Side-chain swaps in a minibinder against a BrnT family toxin

The target is a BrnT family toxin from Acidobacteriota: MEFEWDPRKAEINFRKHRVRFEEAVEAFFDPNGVEFLYDTYSDDEIRFRLLAISSKLLLLVGYTVRQEEVFRIITARKATAFETRYYNESK

The starting design is a 94-residue minibinder: QAKRELSPEQTLRLRRDQAVLLVRAHRLLKAQEGTGKGGAARRFFRMLQDAFLGRPGNAPPDTPENRRRIDEAARELGPLAADLVEEFRRIARQ

The site includes a target helix carrying F28 and F29, the loop from D30 to G33, and a strand surface with E35, L37, F48, L50, V65 and F71. The binder lays its first helix across this surface, touches L37 from its second helix, and runs a loop alongside target E35. All structures and effects here come from a prediction model, so real binding may differ. Each variant is compared with the working design, the best one so far.

T11S underperforms the starting design in silico. In the binder's first helix, threonine 11 rests against target F29 and P31, whereas serine reaches only P31. The missing methyl group probably helped cover the phenyl ring. A hydrogen bond from binder R46 to target Y41 also disappears. T11 stays.

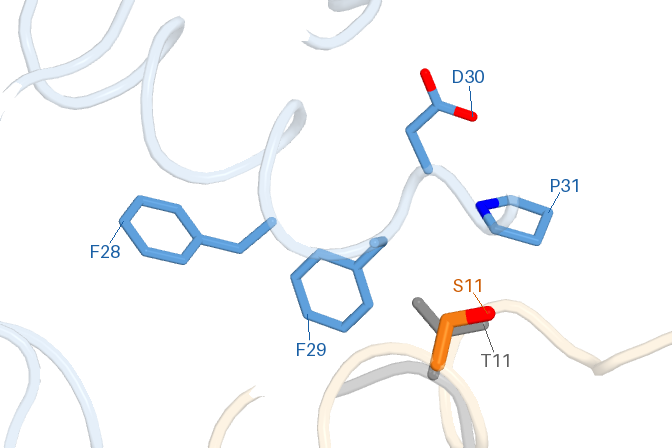
T11S beside target F28, F29, D30 and P31, with the old side chain in gray, the new one in orange and target residues in blue. Here and below, any dashes link polar atoms that lie close in one sampled model; the discussion ignores those that don't recur across predictions.

R55G leaves predicted affinity about where it was. This binder loop arginine only grazes target V34, and glycine grazes G33 and E35. Binder G57 gains a backbone hydrogen bond to target P31, while contacts with target T40 and Y41 are lost. The swap is not kept.

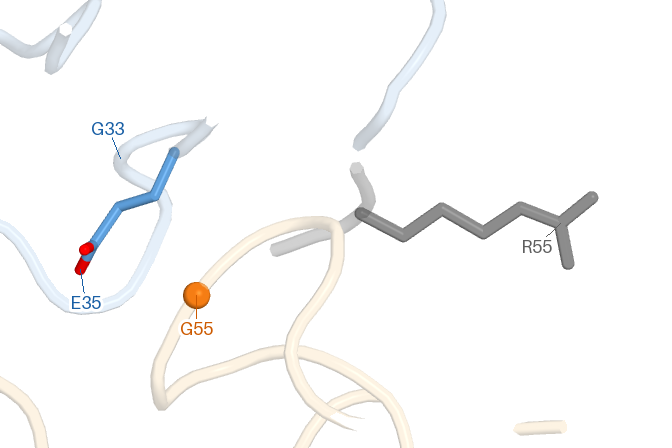
R55G near target G33 and E35, with the old binder laid onto the new pose.

L22I performs much like the working design in silico. Leucine in the first helix touches target F48, and isoleucine adds L37 and I46, but binder V23 loses its own contact with I46. The packing seems to be redistributed more than improved, and L22 remains.

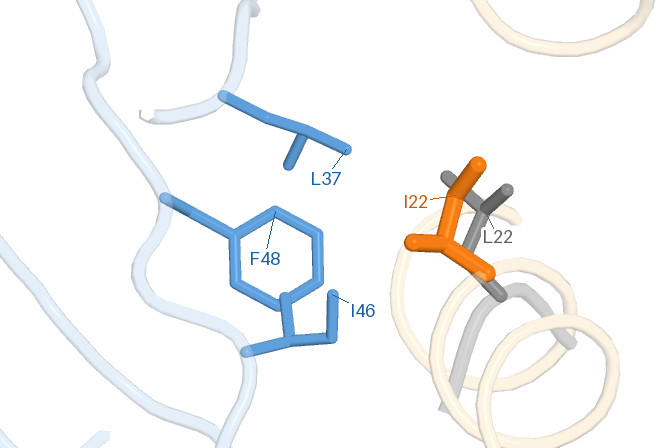
L22I with target L37, I46 and F48.

V20K is expected to reduce affinity and is dropped. Both side chains lie against target E68 from the first helix, but lysine forms no salt bridge despite the opposite charge. Meanwhile, binder L12 loses target F28 and binder R24 loses E68. The long, charged side chain may disturb how the helix sits.

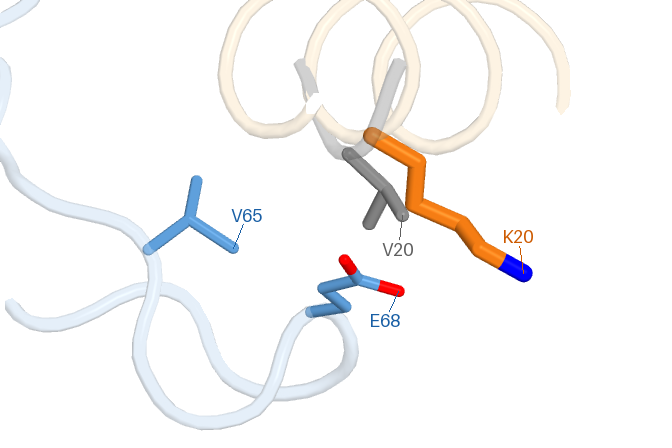
V20K with target V65 and E68.

R15N underperforms by a wide margin in silico. From the first helix, arginine 15 hydrogen-bonds to the backbone of target F28 and D30, forms a salt bridge with E35, and lies against F28, L50 and F71. With asparagine, the model cannot place the binder reliably. A short, neutral side chain presumably cannot span these partners, so R15 stays.

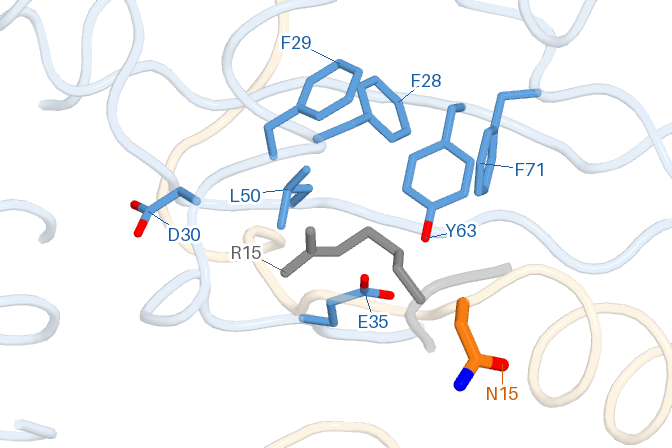
R15N laid onto the earlier design's pose, among target F28, F29, D30, E35, L50, Y63 and F71.

V23I is expected to enhance affinity and becomes the working design. Valine in the first helix contacts target I46 and F48. Isoleucine keeps both and reaches V65, which binder V20 now touches too. The extra carbon plausibly fills this hydrophobic patch better. The gain comes despite lost salt bridges from binder R16 to target E2 and binder R27 to target E68, and a lost hydrogen bond from binder K30 to target Y41.

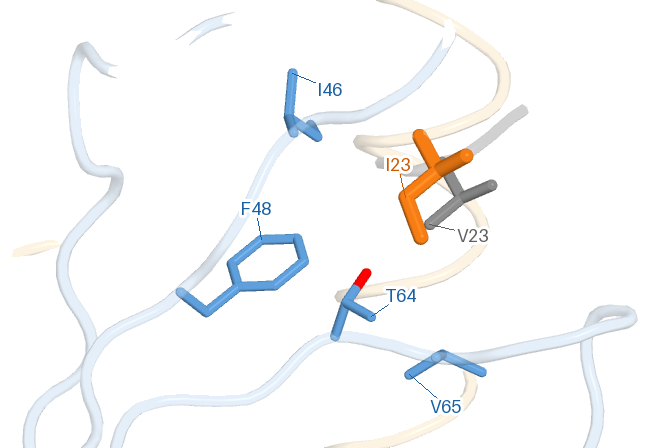
V23I with target I46, F48, T64 and V65.

K3R makes no clear difference in silico. Lysine, in the binder's N-terminal loop, leans on target K91, while arginine finds no stable partner. That contact appears to matter little, and K3 is retained.

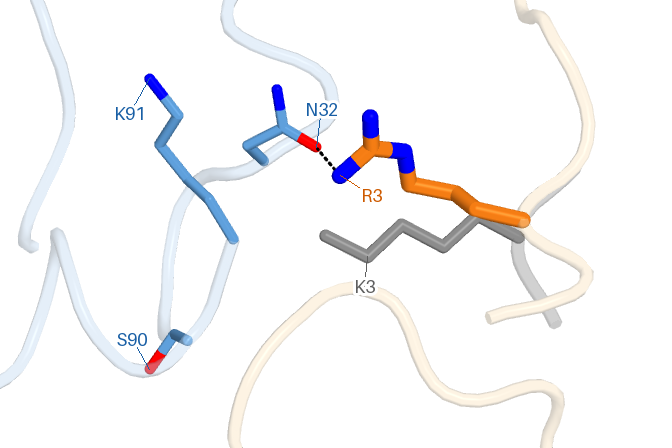
K3R near target N32, S90 and K91.

R15T is expected to reduce affinity sharply and is discarded. As with asparagine, no dependable binding pose emerges to replace the arginine's network around target F28, D30 and E35. Both replacements remove length and charge together, so they cannot tell us which matters more.

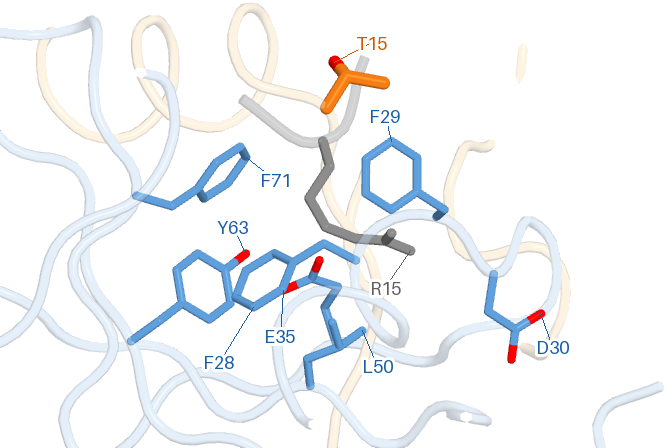
R15T laid onto the earlier design's pose, among target F28, F29, D30, E35, L50, Y63 and F71.

With P56S, predicted affinity is essentially unchanged. The binder's loop proline sits against target N32 and S90, while serine only brushes S90 and the stretch from P31 to V34. The ring's packing seems dispensable, but serine offers no advantage and is not adopted.

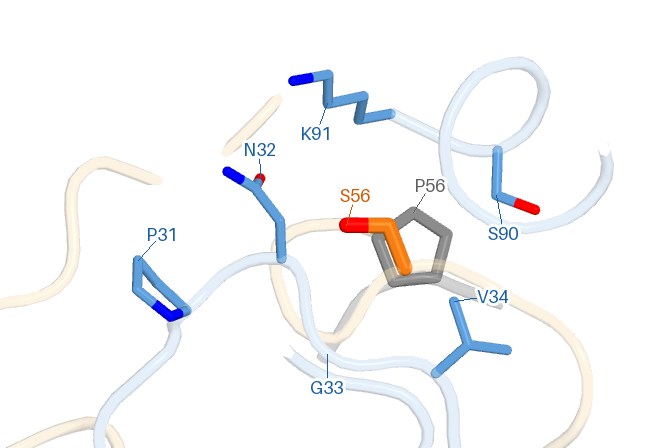
P56S with target P31, N32, G33, V34, S90 and K91.

P8I comes out level with the working design in silico. At the start of the first helix, proline and isoleucine both lie against target F29. Either nonpolar side chain seems to cover the ring adequately, so P8 remains.

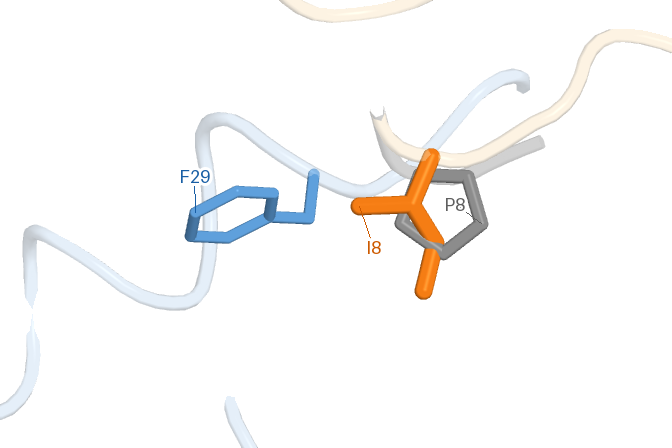
P8I beside target F29.

G54A has little effect on predicted affinity. This binder loop position uses its backbone to hydrogen-bond with the main chain of target E35 and with Y86. Alanine preserves those bonds and adds a contact with target F36, which brings no clear benefit. Glycine stays.

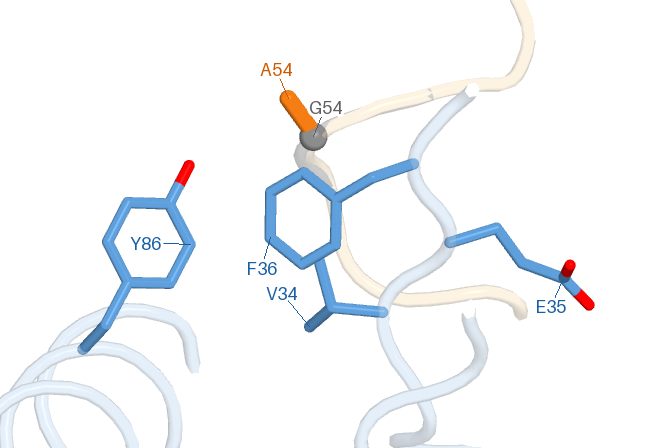
G54A with target V34, E35, F36 and Y86.

G57I outperforms the working design in silico and is carried forward alongside V23I. The loop glycine makes a backbone hydrogen bond with target G33. Isoleucine keeps it and adds packing against target P31, while binder P56 gains contact with target V34. Covering the nonpolar proline ring probably helps, and a branched residue may also make the loop less floppy.

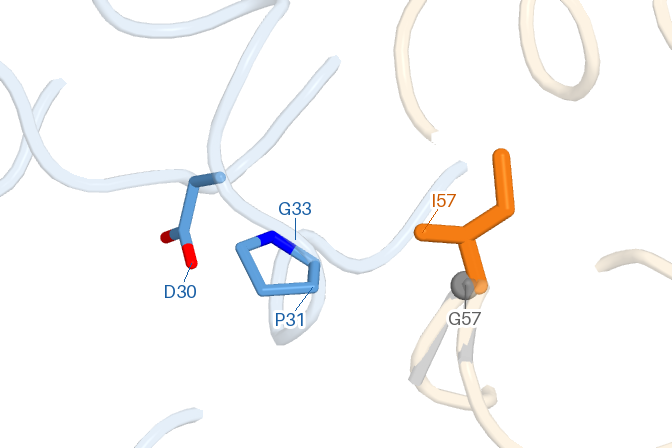
G57I with target D30, P31 and G33.

H26D is not expected to shift affinity appreciably. Histidine and aspartate both touch target I46 from the first helix. Binder R27 gains a salt bridge with target E45, and binder K30 a hydrogen bond to the backbone of target D44, yet these peripheral additions bring no net gain. H26 is retained.

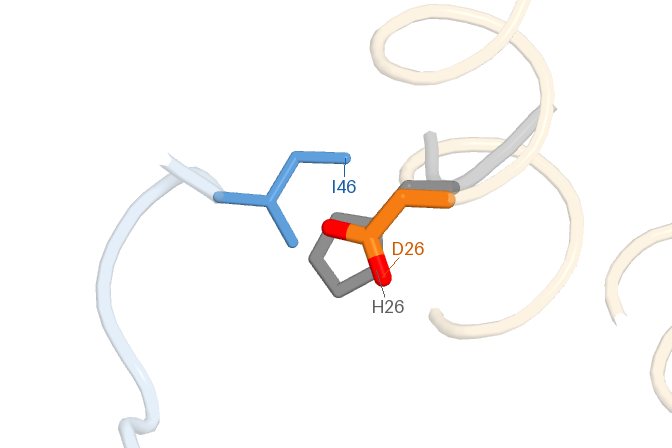
H26D beside target I46.

L53M roughly matches the working design in silico. The loop leucine lies on target E35, F36 and L37, and the longer methionine also reaches F48. Binder R55 gains a backbone hydrogen bond with target E35. The contacts don't explain the lack of improvement, and L53 stays.

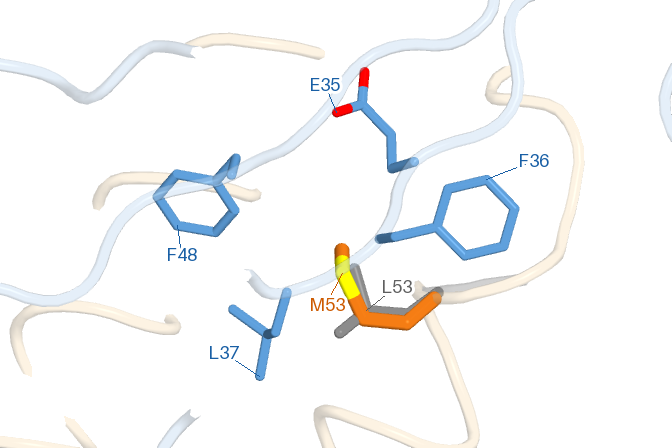
L53M with target E35, F36, L37 and F48.

P56S, now tested next to I57, again leaves predicted affinity about the same. Proline contacts target N32, V34 and S90. Serine keeps N32 and hydrogen-bonds to the backbone of N32 and S90, apparently an even exchange of packing for polar bonds. Proline remains.

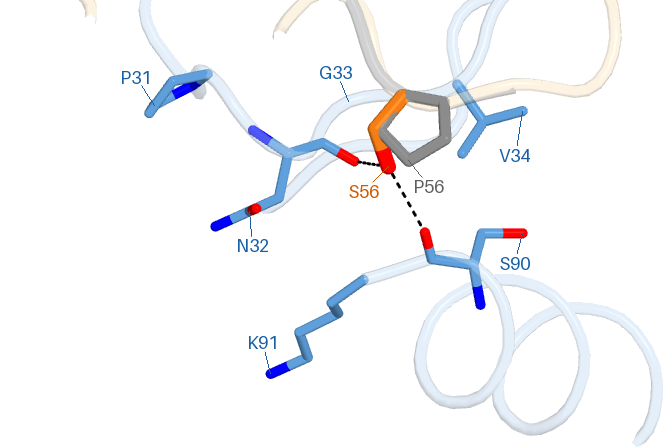
P56S in the I57 background, with target P31, N32, G33, V34, S90 and K91.

R16M performs on a par with the working design in silico. This first-helix arginine hydrogen-bonds to the backbone of target E69 and lies against E69 and F71. Methionine gives up the bond but extends its packing to target M1, V65 and V70, while binder V20 loses V65. These changes may cancel, and the swap is set aside.

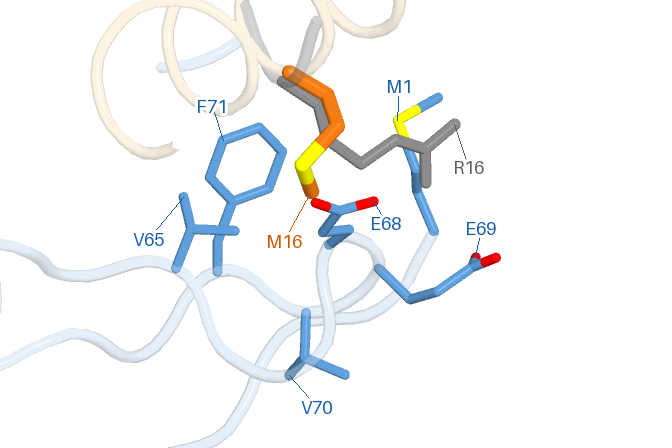
R16M with target M1, V65, E68, E69, V70 and F71.

For I23L, expected affinity holds roughly steady. Leucine keeps target I46 and F48 but loses V65, and binder R27 regains its salt bridge with target E68. Since leucine does about as well, the earlier gain over valine may reflect hydrophobic bulk more than the V65 contact itself. I23 stays.

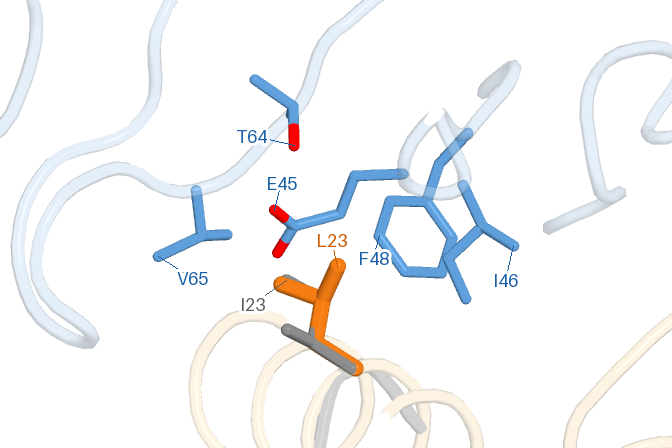
I23L with target E45, I46, F48, T64 and V65.

G54K is about even with the working design in silico and is not kept. Like alanine, lysine preserves the backbone hydrogen bonds to target E35 and Y86 and adds contact with F36. Such different side chains behaving alike suggests that the main chain does the work here.

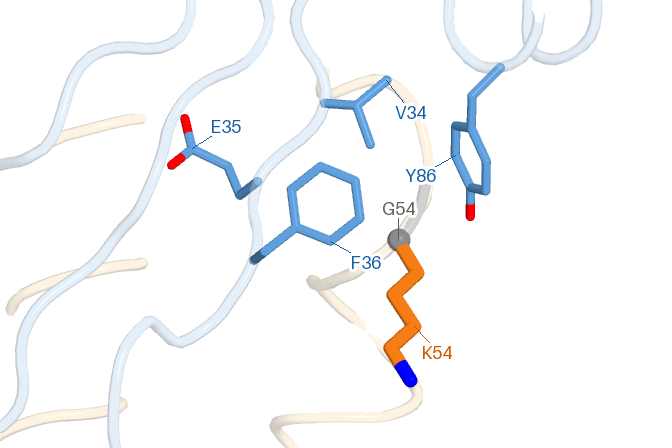
G54K with target V34, E35, F36 and Y86.

R55Q leaves predicted affinity largely unaltered. Both arginine and glutamine merely skim target G33, V34 and E35, although binder K3 gains a hydrogen bond to the backbone of target K91. As with glycine, removing the charge here seems to cost little. R55 remains.

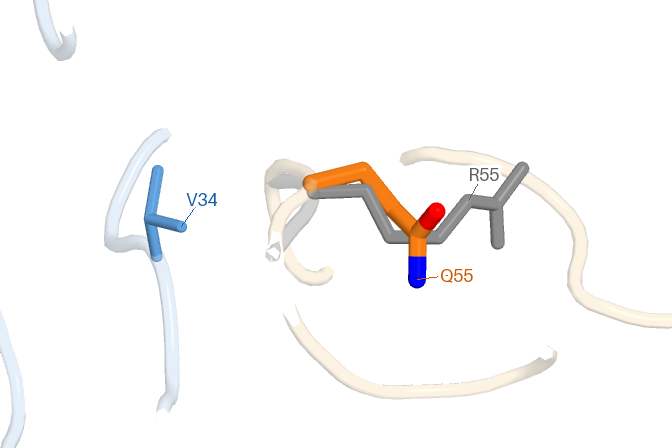
R55Q near target V34.

The best design overall carries V23I+G57I. It far outperforms the starting design in silico, and its interface is predicted with confidence: QAKRELSPEQTLRLRRDQAVLLIRAHRLLKAQEGTGKGGAARRFFRMLQDAFLGRPINAPPDTPENRRRIDEAARELGPLAADLVEEFRRIARQ

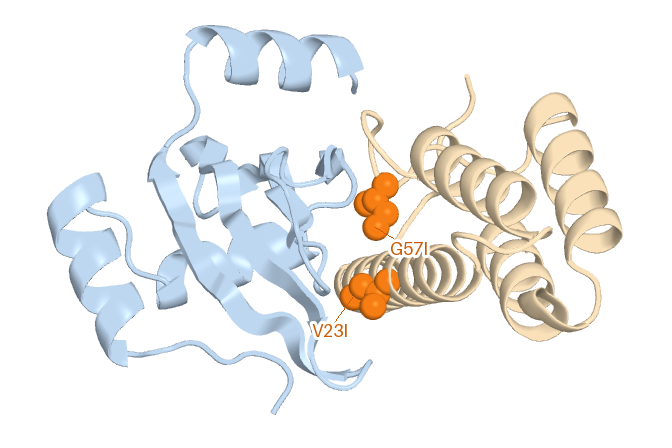
The final complex, with the target in pale blue, the binder in pale orange and the side chains that differ from the start as orange spheres.

For this target, the predictions favor a helix anchored by arginine at binder position 15, which links the backbone of target F28 and D30 to the E35 carboxylate. Nonpolar packing surrounds this anchor. Binder P8, T11 and L12 cover target F29, with L12 also reaching F3, F28 and F71, while binder A19, L22 and I23 cover target F48. Position 23 does best with isoleucine or leucine against target I46 and F48.

In the binder loop, the predictions favor isoleucine over glycine at position 57, against target P31. The better designs also retain backbone hydrogen bonds from binder position 54 to target E35 and Y86, and from position 57 to target G33. Binder positions 3, 8, 16, 22, 26 and 53 to 56 tolerate the swaps tried, and extra contacts there bring no clear predicted gain.

The changes to avoid, by these predictions, are short, neutral replacements for binder R15, trimming T11 to serine, and putting lysine at position 20, even with a target glutamate next to it.